Mutating an antibody Fv against Csx16

The antibody Fv described here covers a patch of the CRISPR-associated protein Csx16, from Pseudomonadota, made of several strands, the side of a helix and nearby loops, including the start of the chain. Isoleucine, leucine, phenylalanine and methionine share this surface with polar and charged side chains. All structures and binding outcomes below are computed predictions, not measurements.

Target sequence: MTIWLVTRHPGAIEWVARQGIQWDKHAAHLDPCEITAGDTVIGSLPINLAAEICNRGARYFNLSLNLPAHLRGRELDAATLTACEARLEEYIVKKVNS

Starting design: VH: QVQLVQSGAEVKKPGSSVKVSCKASGGTFTYDAFHWVRQAPGQGLEWIGRILPYSGDTNYNQKFKGRATITADKSTSTAYMELSSLRSEDTAVYYCARIHIINPRSAEYWGQGTLVTVSS VL: QIQLTQSPSSLSASVGDRVTITCSASSSVTYLYWYQQKPGKAPKAWIYYAEHLASGVPSRFSGSGSGTDYTLTISSLQPEDFATYYCQQEYYGPSTFGGGTKVEIK

Predicted starting complex, target first:
């Protein structure tokens, strides 16, 4: 059982650490072949990858935020993520007819 | 050091309600799961429900849906369980349990239990 | 809601015996836990995710299984293992406990 933090953004890494959350492995990009049943993934995955890891029996926690338009495309530090109401939300994602 | 301290024993009449509190100290409250579990005398464990304080999401055992309400107050690090329309078969020890939902290897903590007695 | 059936409901065994407790689910389970409870005390987490020992649990305990069928095994029963053991399932829906297995030493 492995806890993955999947992000290339330093502000996201810092923000997750500020919540008192520990992880076993960090990756900038997810390789879904490394995910096994009972693993946990924290990140902001594309919907197809989130569905893939859920299908493999992993838990998915999305780093969700309320992003105002003027901040789109910018690298955000942990304080700015907090101001944007950053939170971890668990999802079960399933591809239709899979 | 993490501790869960529950409110004290209560004696209730049938048809009334009870609200049990569970105050957490130490650790992170927001990303813990708070479960409520009861045990009637001489009986097994019965899951009532849980709350996830980070989202406010709740889930309940179908048996208690409509009678149980679980809440959390992040500002006081306290979880609550309220059970309404009490009957004699609701007499039990009520436990809260704290589980770190993102890291299940984190130590799991249980409150001391709260005896609720329902009698006329 | 998923029903968990534990077997046996009770057993007696001698110190040193191998003990196996089963937990069968009415449908496939993703997250299965085991708890130990001694009389008059709150339950303790014992095994999480079917096979991982909680902190401080002796290595004589093991868990296995997937899908609907799970086991807890004590390789060499000790006097301190005298307790009731519960399985619990949790997936994003409602959780349930099994009925418990009381382990007594002869």
């Amino acid at each position: 059982m492995t806890i993955w933090l999947v992000t290339r953004h330093p502000g996201a890494i810092e923000w997750v650490a500020r919540q008192g959350i520990q992880w076993d492995k960090h990756a900038a990009h997810l390789d879904p072949c490394e995910i096994t049943a009972g693993d946990t993934v924290i990140g902001s995955l594309p919907i197809n990858l989130a569905a893939e890891i859920c299908n493999r029996g992993a838990r998915y926690f999305n780093l969700s935020l309320n992003l105002p338009a003027h901040l789109r495309g910018r690298e955000l530090d942990a304080a700015t993520l907090t101001a944007c109401e950053a939170r971890l939300e668990e999802y079960i994602v399933k591809k239709v007819n899979s | 050091q993490v501790q869960l301290v529950q409110s004290g024993a209560e004696v209730k009449k049938p048809g009334s309600s009870v609200k049990v509190s569970c105050k957490a100290s130490g650790g992170t409250f927001t990303y813990d799961a708070f479960h409520w579990v009861r045990q009637a005398p001489g009986q097994g464990l019965e899951w009532i429900g849980r709350i996830l304080p980070y989202s406010g999401d709740t889930n309940y055992n179908q048996k208690f849906k409509g009678r149980a309400t679980i809440t959390a107050d992040k500002s006081t690090s306290t979880a609550y369980m309220e059970l309404s329309s009490l009957r004699s078969e609701d007499t039990a020890v009520y436990y809260c349990a704290r589980i770190h939902i993102i890291n299940p290897r984190s130590a799991e903590y249980w409150g001391q239990g709260t005896l609720v007695t329902v009698s006329s | 809601q998923i029903q968990l059936t534990q077997s046996p409901s009770s057993l007696s065994a001698s110190v040193g015996d191998r003990v196996t407790i089963t937990c069968s689910a009415s449908s496939s389970v993703t997250y299965l836990y085991w708890y130990q409870q001694k009389p008059g005390k709150a339950p303790k987490a014992w095994i999480y995710y079917a096979e991982h020992l909680a902190s401080g649990v002796p290595s004589r305990f093991s868990g296995s299984g997937s899908g609907t069928d799970y086991t807890l095994t004590i390789s060499s029963l000790q006097p301190e293992d005298f307790a009731t053991y519960y399985c619990q399932q949790e997936y994003y829906g409602p959780s349930t406990f099994g009925g418990g297995t009381k382990v007594e030493i002869k």

Binder residues are marked heavy or light and numbered sequentially along each chain, not by an antibody scheme. Each design adds one mutation to the reference, the best design so far, and is compared with it. The starting design is the first reference.

Q: Light Y49, in CDR-L2, rests against target M1 and G38. What does light Y49Q do?

A: It is predicted to destabilize the complex. The model cannot place this variant reliably, so its contacts are unknown. Glutamine probably offers too little surface to replace the ring.

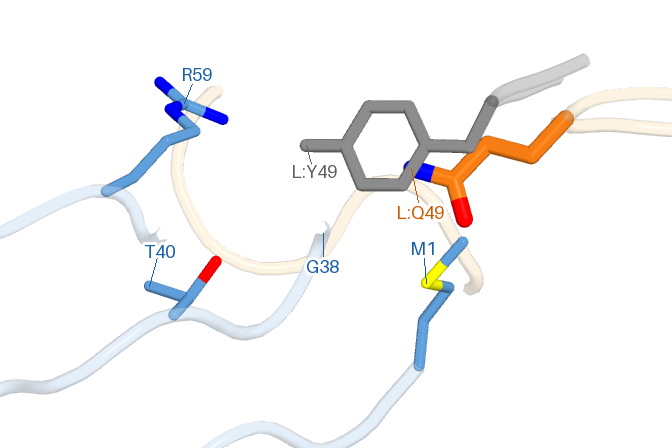
Light Y49Q, with the old side chain in gray, the new one in orange and target M1, G38, T40 and R59 in blue. Each close-up shows one of several predicted models, with close polar atoms joined by dashes; the discussion ignores those that don't recur across predictions.

Q: Heavy I102, in CDR-H3, sits among target I21, I42 and F61. How does its isomer fare in heavy I102L?

A: It comes out behind in the prediction, with no dependable binding geometry. Leucine is similarly hydrophobic but branches one carbon farther out, which suggests that this cluster is sensitive to shape.

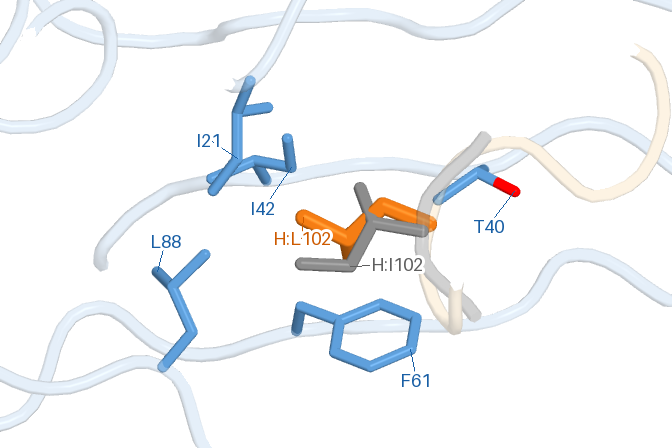
Heavy I102L with target I21, T40, I42, F61 and L88.

Q: What if light Y49R puts arginine where the tyrosine meets target M1 and G38?

A: The mutation is predicted to be harmless but brings no gain, so the reference stays. Arginine keeps the contact with target M1 and hydrogen bonds to the backbone of G38. It also lies near the positive target R59, and heavy P104 loses touch with target M1, so gains and costs may cancel.

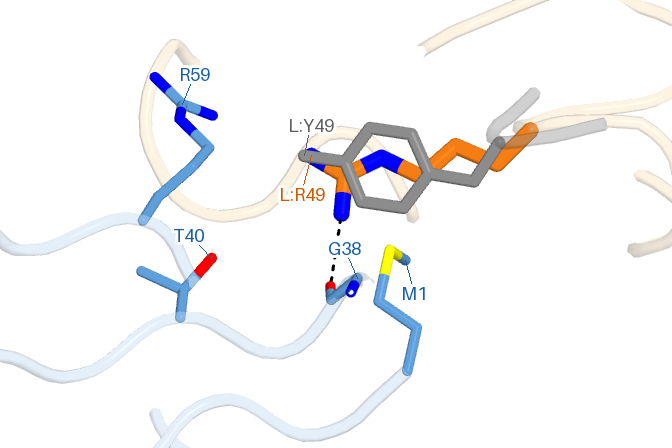
Light Y49R beside target M1, G38, T40 and R59.

Q: Heavy P104, in CDR-H3, leans on target M1. What follows from heavy P104E?

A: The modelled interface deteriorates, and the binder's placement becomes uncertain. Proline restricts the backbone and presents a nonpolar ring, and a flexible, charged glutamate may give up both advantages.

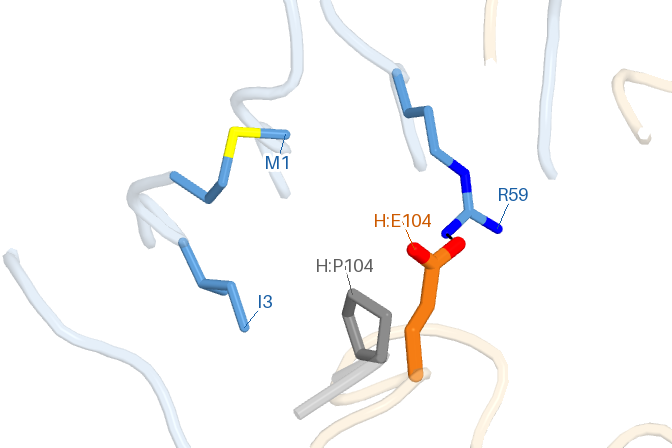
Heavy P104E with target M1, I3 and R59.

Q: Heavy Y31, in CDR-H1, contacts target Q19 and L88 and hydrogen bonds to the latter's backbone. How does a different ring do in heavy Y31H?

A: It is predicted to be harmful. No trustworthy structure emerges, but histidine is shorter and plausibly cannot reproduce tyrosine's packing and hydrogen bond together.

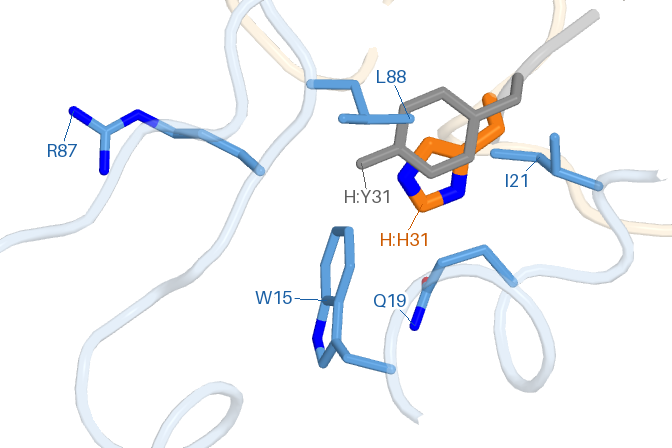
Heavy Y31H among target W15, Q19, I21, R87 and L88.

Q: Light H52, in CDR-L2, touches target M1. What happens when light H52S shortens it?

A: The prediction is about level, and the mutation is not carried forward. Serine makes no consistent contact with the target. Heavy N103 gains a hydrogen bond to the backbone of target Q22, while heavy P104 comes away from target M1. The histidine's contact appears dispensable.

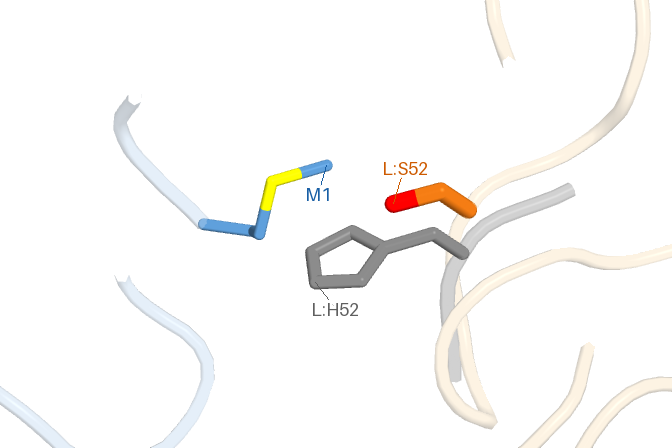
Light H52S and target M1.

Q: Heavy R105, in CDR-H3, lies against target M1 and forms a salt bridge with target D24. What is the effect of heavy R105Y?

A: This design comes out behind in the prediction and has no well-defined bound position. Tyrosine can offer packing but no positive charge, so losing the salt bridge is a likely cause.

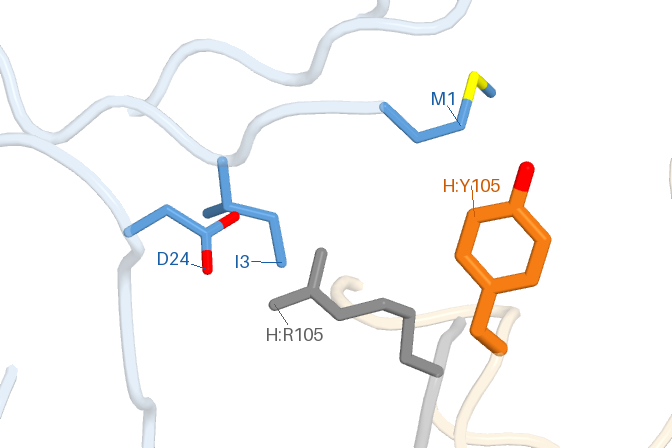
Heavy R105Y with target M1, I3 and D24.

Q: Heavy Y31N puts a small amide where the tyrosine meets target Q19 and L88. How does the complex respond?

A: The mutation is predicted to destabilize it, leaving the new contacts unresolved. Asparagine can form hydrogen bonds, but it probably lacks the reach and broad face this site seems to use.

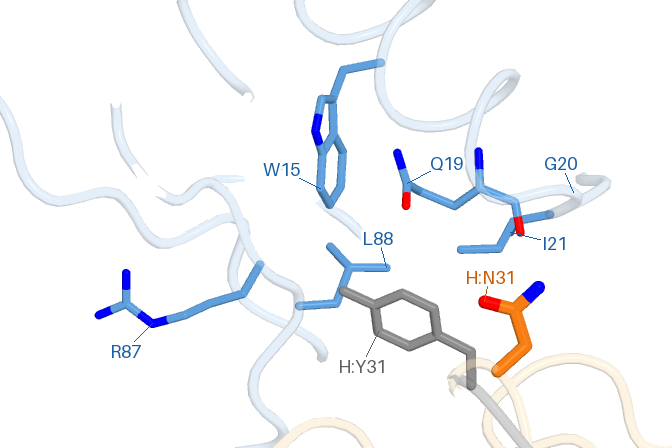
Heavy Y31N, laid onto the reference pose, with target W15, Q19, I21 and L88.

Q: Heavy I102S introduces a hydroxyl where isoleucine contacts target I21, I42 and F61. Where does that leave the design?

A: Behind the reference in the prediction, and without a settled docking arrangement. A small polar serine would likely leave the hydrophobic cluster poorly filled, consistent with a need for isoleucine's particular shape.

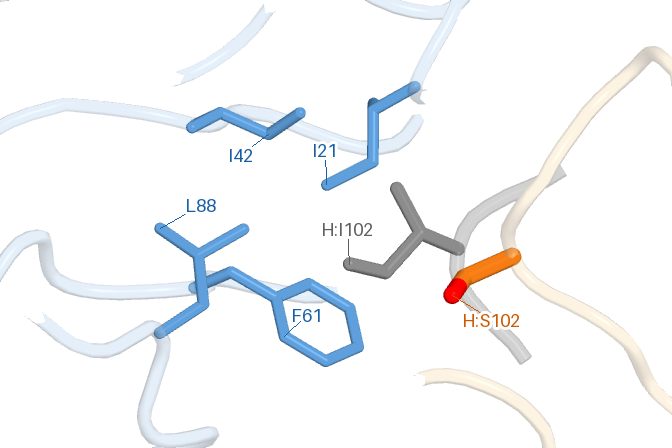
Heavy I102S, overlaid on the reference pose, with target I21, I42, F61 and L88.

Q: Light Y31, in CDR-L1, lies against target R59. What does an opposite charge do there, in light Y31D?

A: The modelled interface deteriorates, and the structure is too uncertain to show any salt bridge. An aromatic face can cover much of an arginine side chain, which may matter more than the charge on a short aspartate.

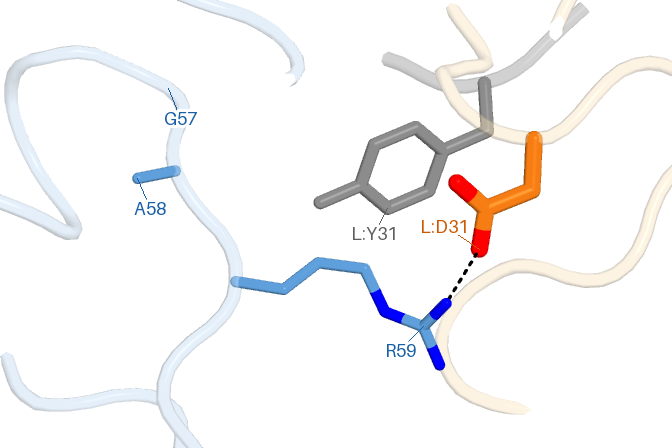
Light Y31D beside target G57, A58 and R59.

Q: And what about aspartate in place of the ring that touches target M1 and G38, as in light Y49D?

A: It is predicted to be harmful, with no reliable picture of the complex. Taken with glutamine and arginine, this suggests that the position needs a large side chain able to lie along target M1.

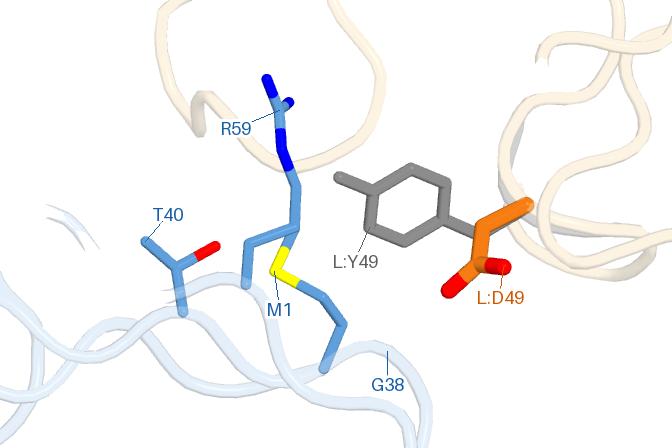
Light Y49D, superimposed on the reference pose, with target M1, G38, T40 and R59.

Q: Heavy Y31R swaps the tyrosine at target Q19 and L88 for a long hydrogen bond donor. How does it compare?

A: It comes out behind in the prediction, and its binding mode is unclear. Length alone apparently is not enough. All three replacements point to the value of a rigid ring with a hydroxyl at its tip.

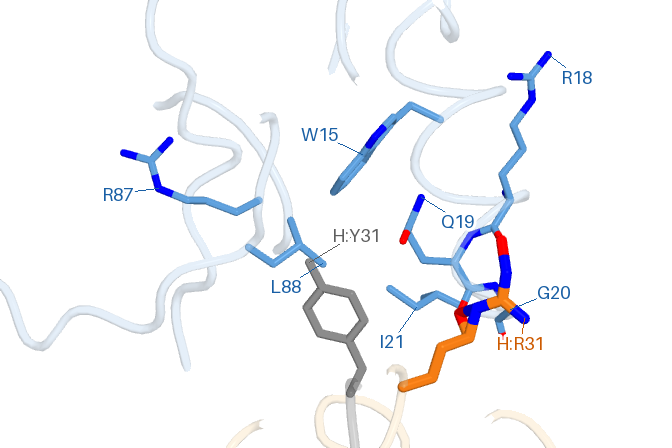
Heavy Y31R among target W15, R18, Q19, I21 and L88.

Q: Light H52M replaces the histidine on target M1 with a flexible, nonpolar side chain. What is the result?

A: It is predicted to be neutral, and the reference is unchanged. The methionine contacts target M1, as light Y31 now does too. However, heavy P104 and heavy R105 lose their packing on that residue, and light Y49 leaves target G38. Contacts seem to be redistributed without net benefit.

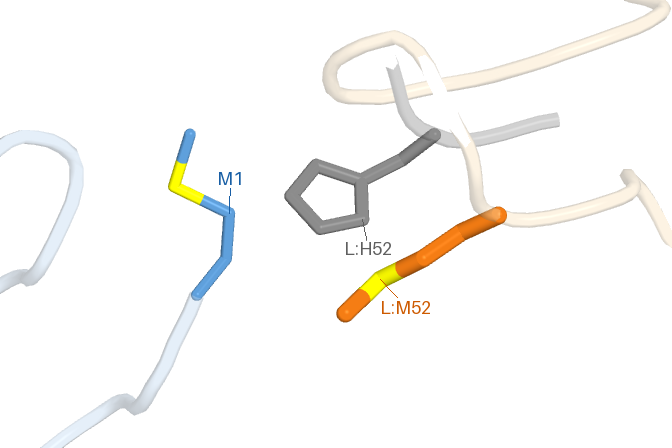
Light H52M and target M1.

Q: Light Y92, in CDR-L3, packs against target I92. What does light Y92N do?

A: It is predicted to destabilize the complex. The model gives no firm placement, but a small polar amide is presumably a poor substitute for a ring covering an isoleucine.

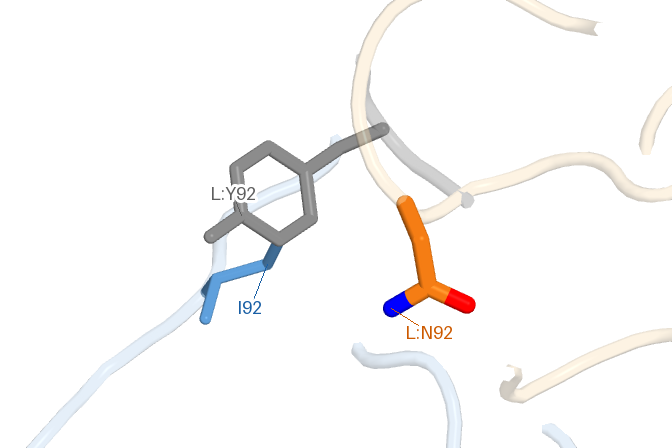
Light Y92N, laid onto the reference pose, with target I92.

Q: Heavy I101, in CDR-H3, touches target F61 and uses its backbone to hydrogen bond with target R59. How does heavy I101L fare?

A: The modelled interface improves, and this design becomes the reference. Leucine keeps both interactions, and heavy R105 gains a hydrogen bond to the backbone of target M1. Moving the branch away from the backbone may let the loop settle more comfortably.

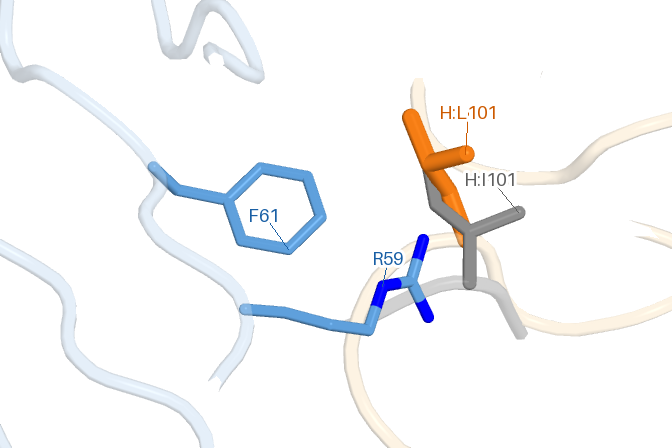
Heavy I101L with target R59 and F61.

Q: Light P94, in CDR-L3, has no lasting contact with the target. What happens with light P94L?

A: It is predicted to be helpful and joins heavy I101L in the reference. Leucine makes no lasting contact either, and a contact between light Y91 and target I92 is lost. The contacts do not explain the gain, though an effect on loop shape is possible.

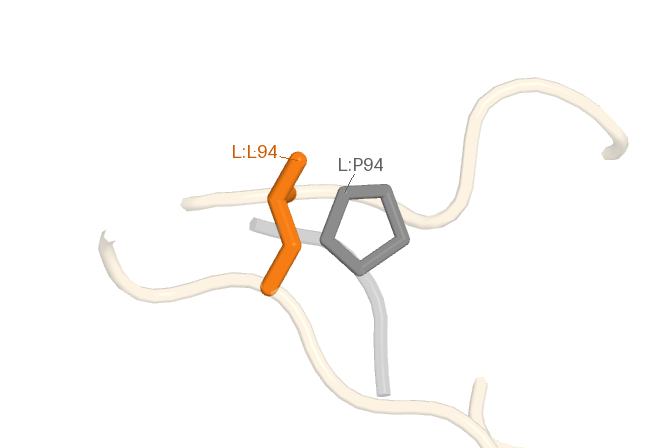
Light P94L, with no target residue close enough to draw.

Q: Light Y31R exchanges the tyrosine on target R59 for arginine. How does that turn out?

A: It is predicted to be harmful, so the tyrosine stays. The arginine still packs against target R59 but brings two positive charges together. Repulsion probably contributes, although aspartate's result suggests that losing the ring is costly with either charge.

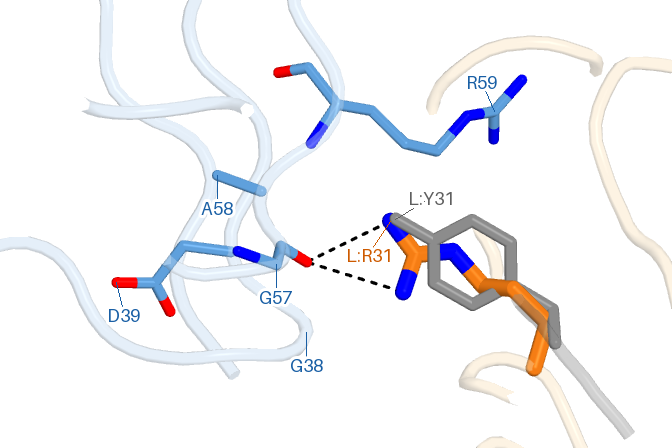
Light Y31R with target G38, D39, G57, A58 and R59.

Q: Heavy N103, in CDR-H3, contacts target I3. What comes of heavy N103D, which adds a negative charge at nearly the same size?

A: It is predicted to stabilize the complex and is carried forward. Aspartate still touches target I3, while heavy R105 gains packing on that residue and loses its hydrogen bond to the backbone of target M1. The new charge may help position that arginine, but no new salt bridge to the target appears.

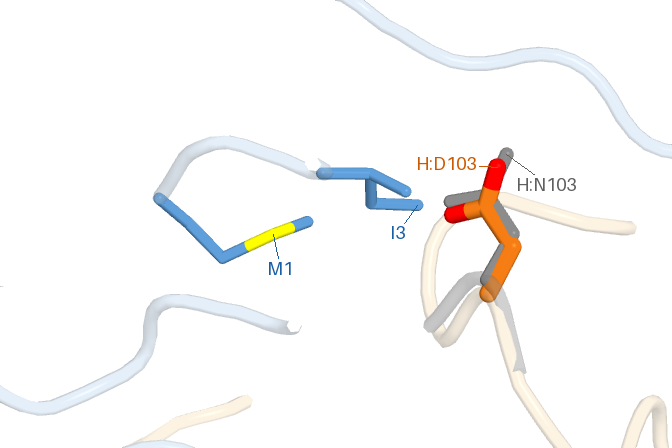
Heavy N103D beside target M1 and I3.

The best design is heavy I101L + light P94L + heavy N103D. It comes out far ahead of the starting design in the prediction, and its interface is modelled with confidence.

Final design: VH: QVQLVQSGAEVKKPGSSVKVSCKASGGTFTYDAFHWVRQAPGQGLEWIGRILPYSGDTNYNQKFKGRATITADKSTSTAYMELSSLRSEDTAVYYCARIHLIDPRSAEYWGQGTLVTVSS VL: QIQLTQSPSSLSASVGDRVTITCSASSSVTYLYWYQQKPGKAPKAWIYYAEHLASGVPSRFSGSGSGTDYTLTISSLQPEDFATYYCQQEYYGLSTFGGGTKVEIK

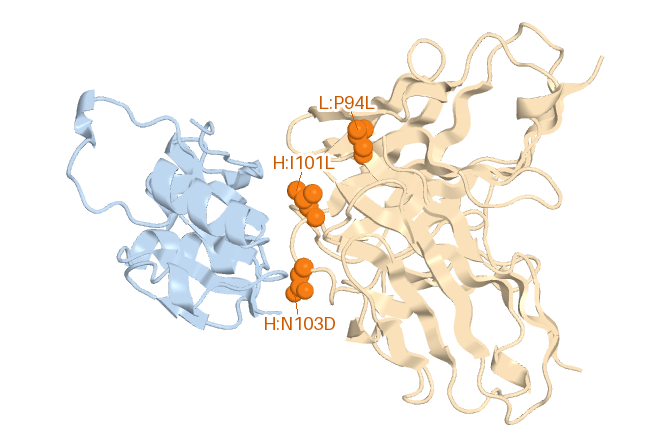
The whole final complex, with the target in pale blue, the binder in pale orange and the side chains that differ from the start as orange spheres.

Against this surface, the predictions favor a closely fitted CDR-H3. That means leucine at heavy 101 against target F61, isoleucine at heavy 102 against target I21 and F61, aspartate at heavy 103 by target I3, proline at heavy 104 on target M1, and arginine at heavy 105 to pair with target D24. Shape appears to matter as well as hydrophobicity, since the same isoleucine-to-leucine mutation has opposite outcomes at neighboring positions.

Around that loop, the predictions favor tyrosines: heavy Y31 at target Q19 and L88, light Y31 on target R59, light Y92 on target I92, and light Y49 at target M1 and G38, where arginine is also tolerated. Light 52 accepts histidine, serine or methionine, and light 94 does better with leucine than proline despite making no steady contact. The changes to avoid are shrinking those tyrosines to small polar residues, putting arginine at heavy 31 or either charge at light 31, reshaping heavy I102, replacing heavy P104 with an acid, and giving up the positive charge at heavy 105.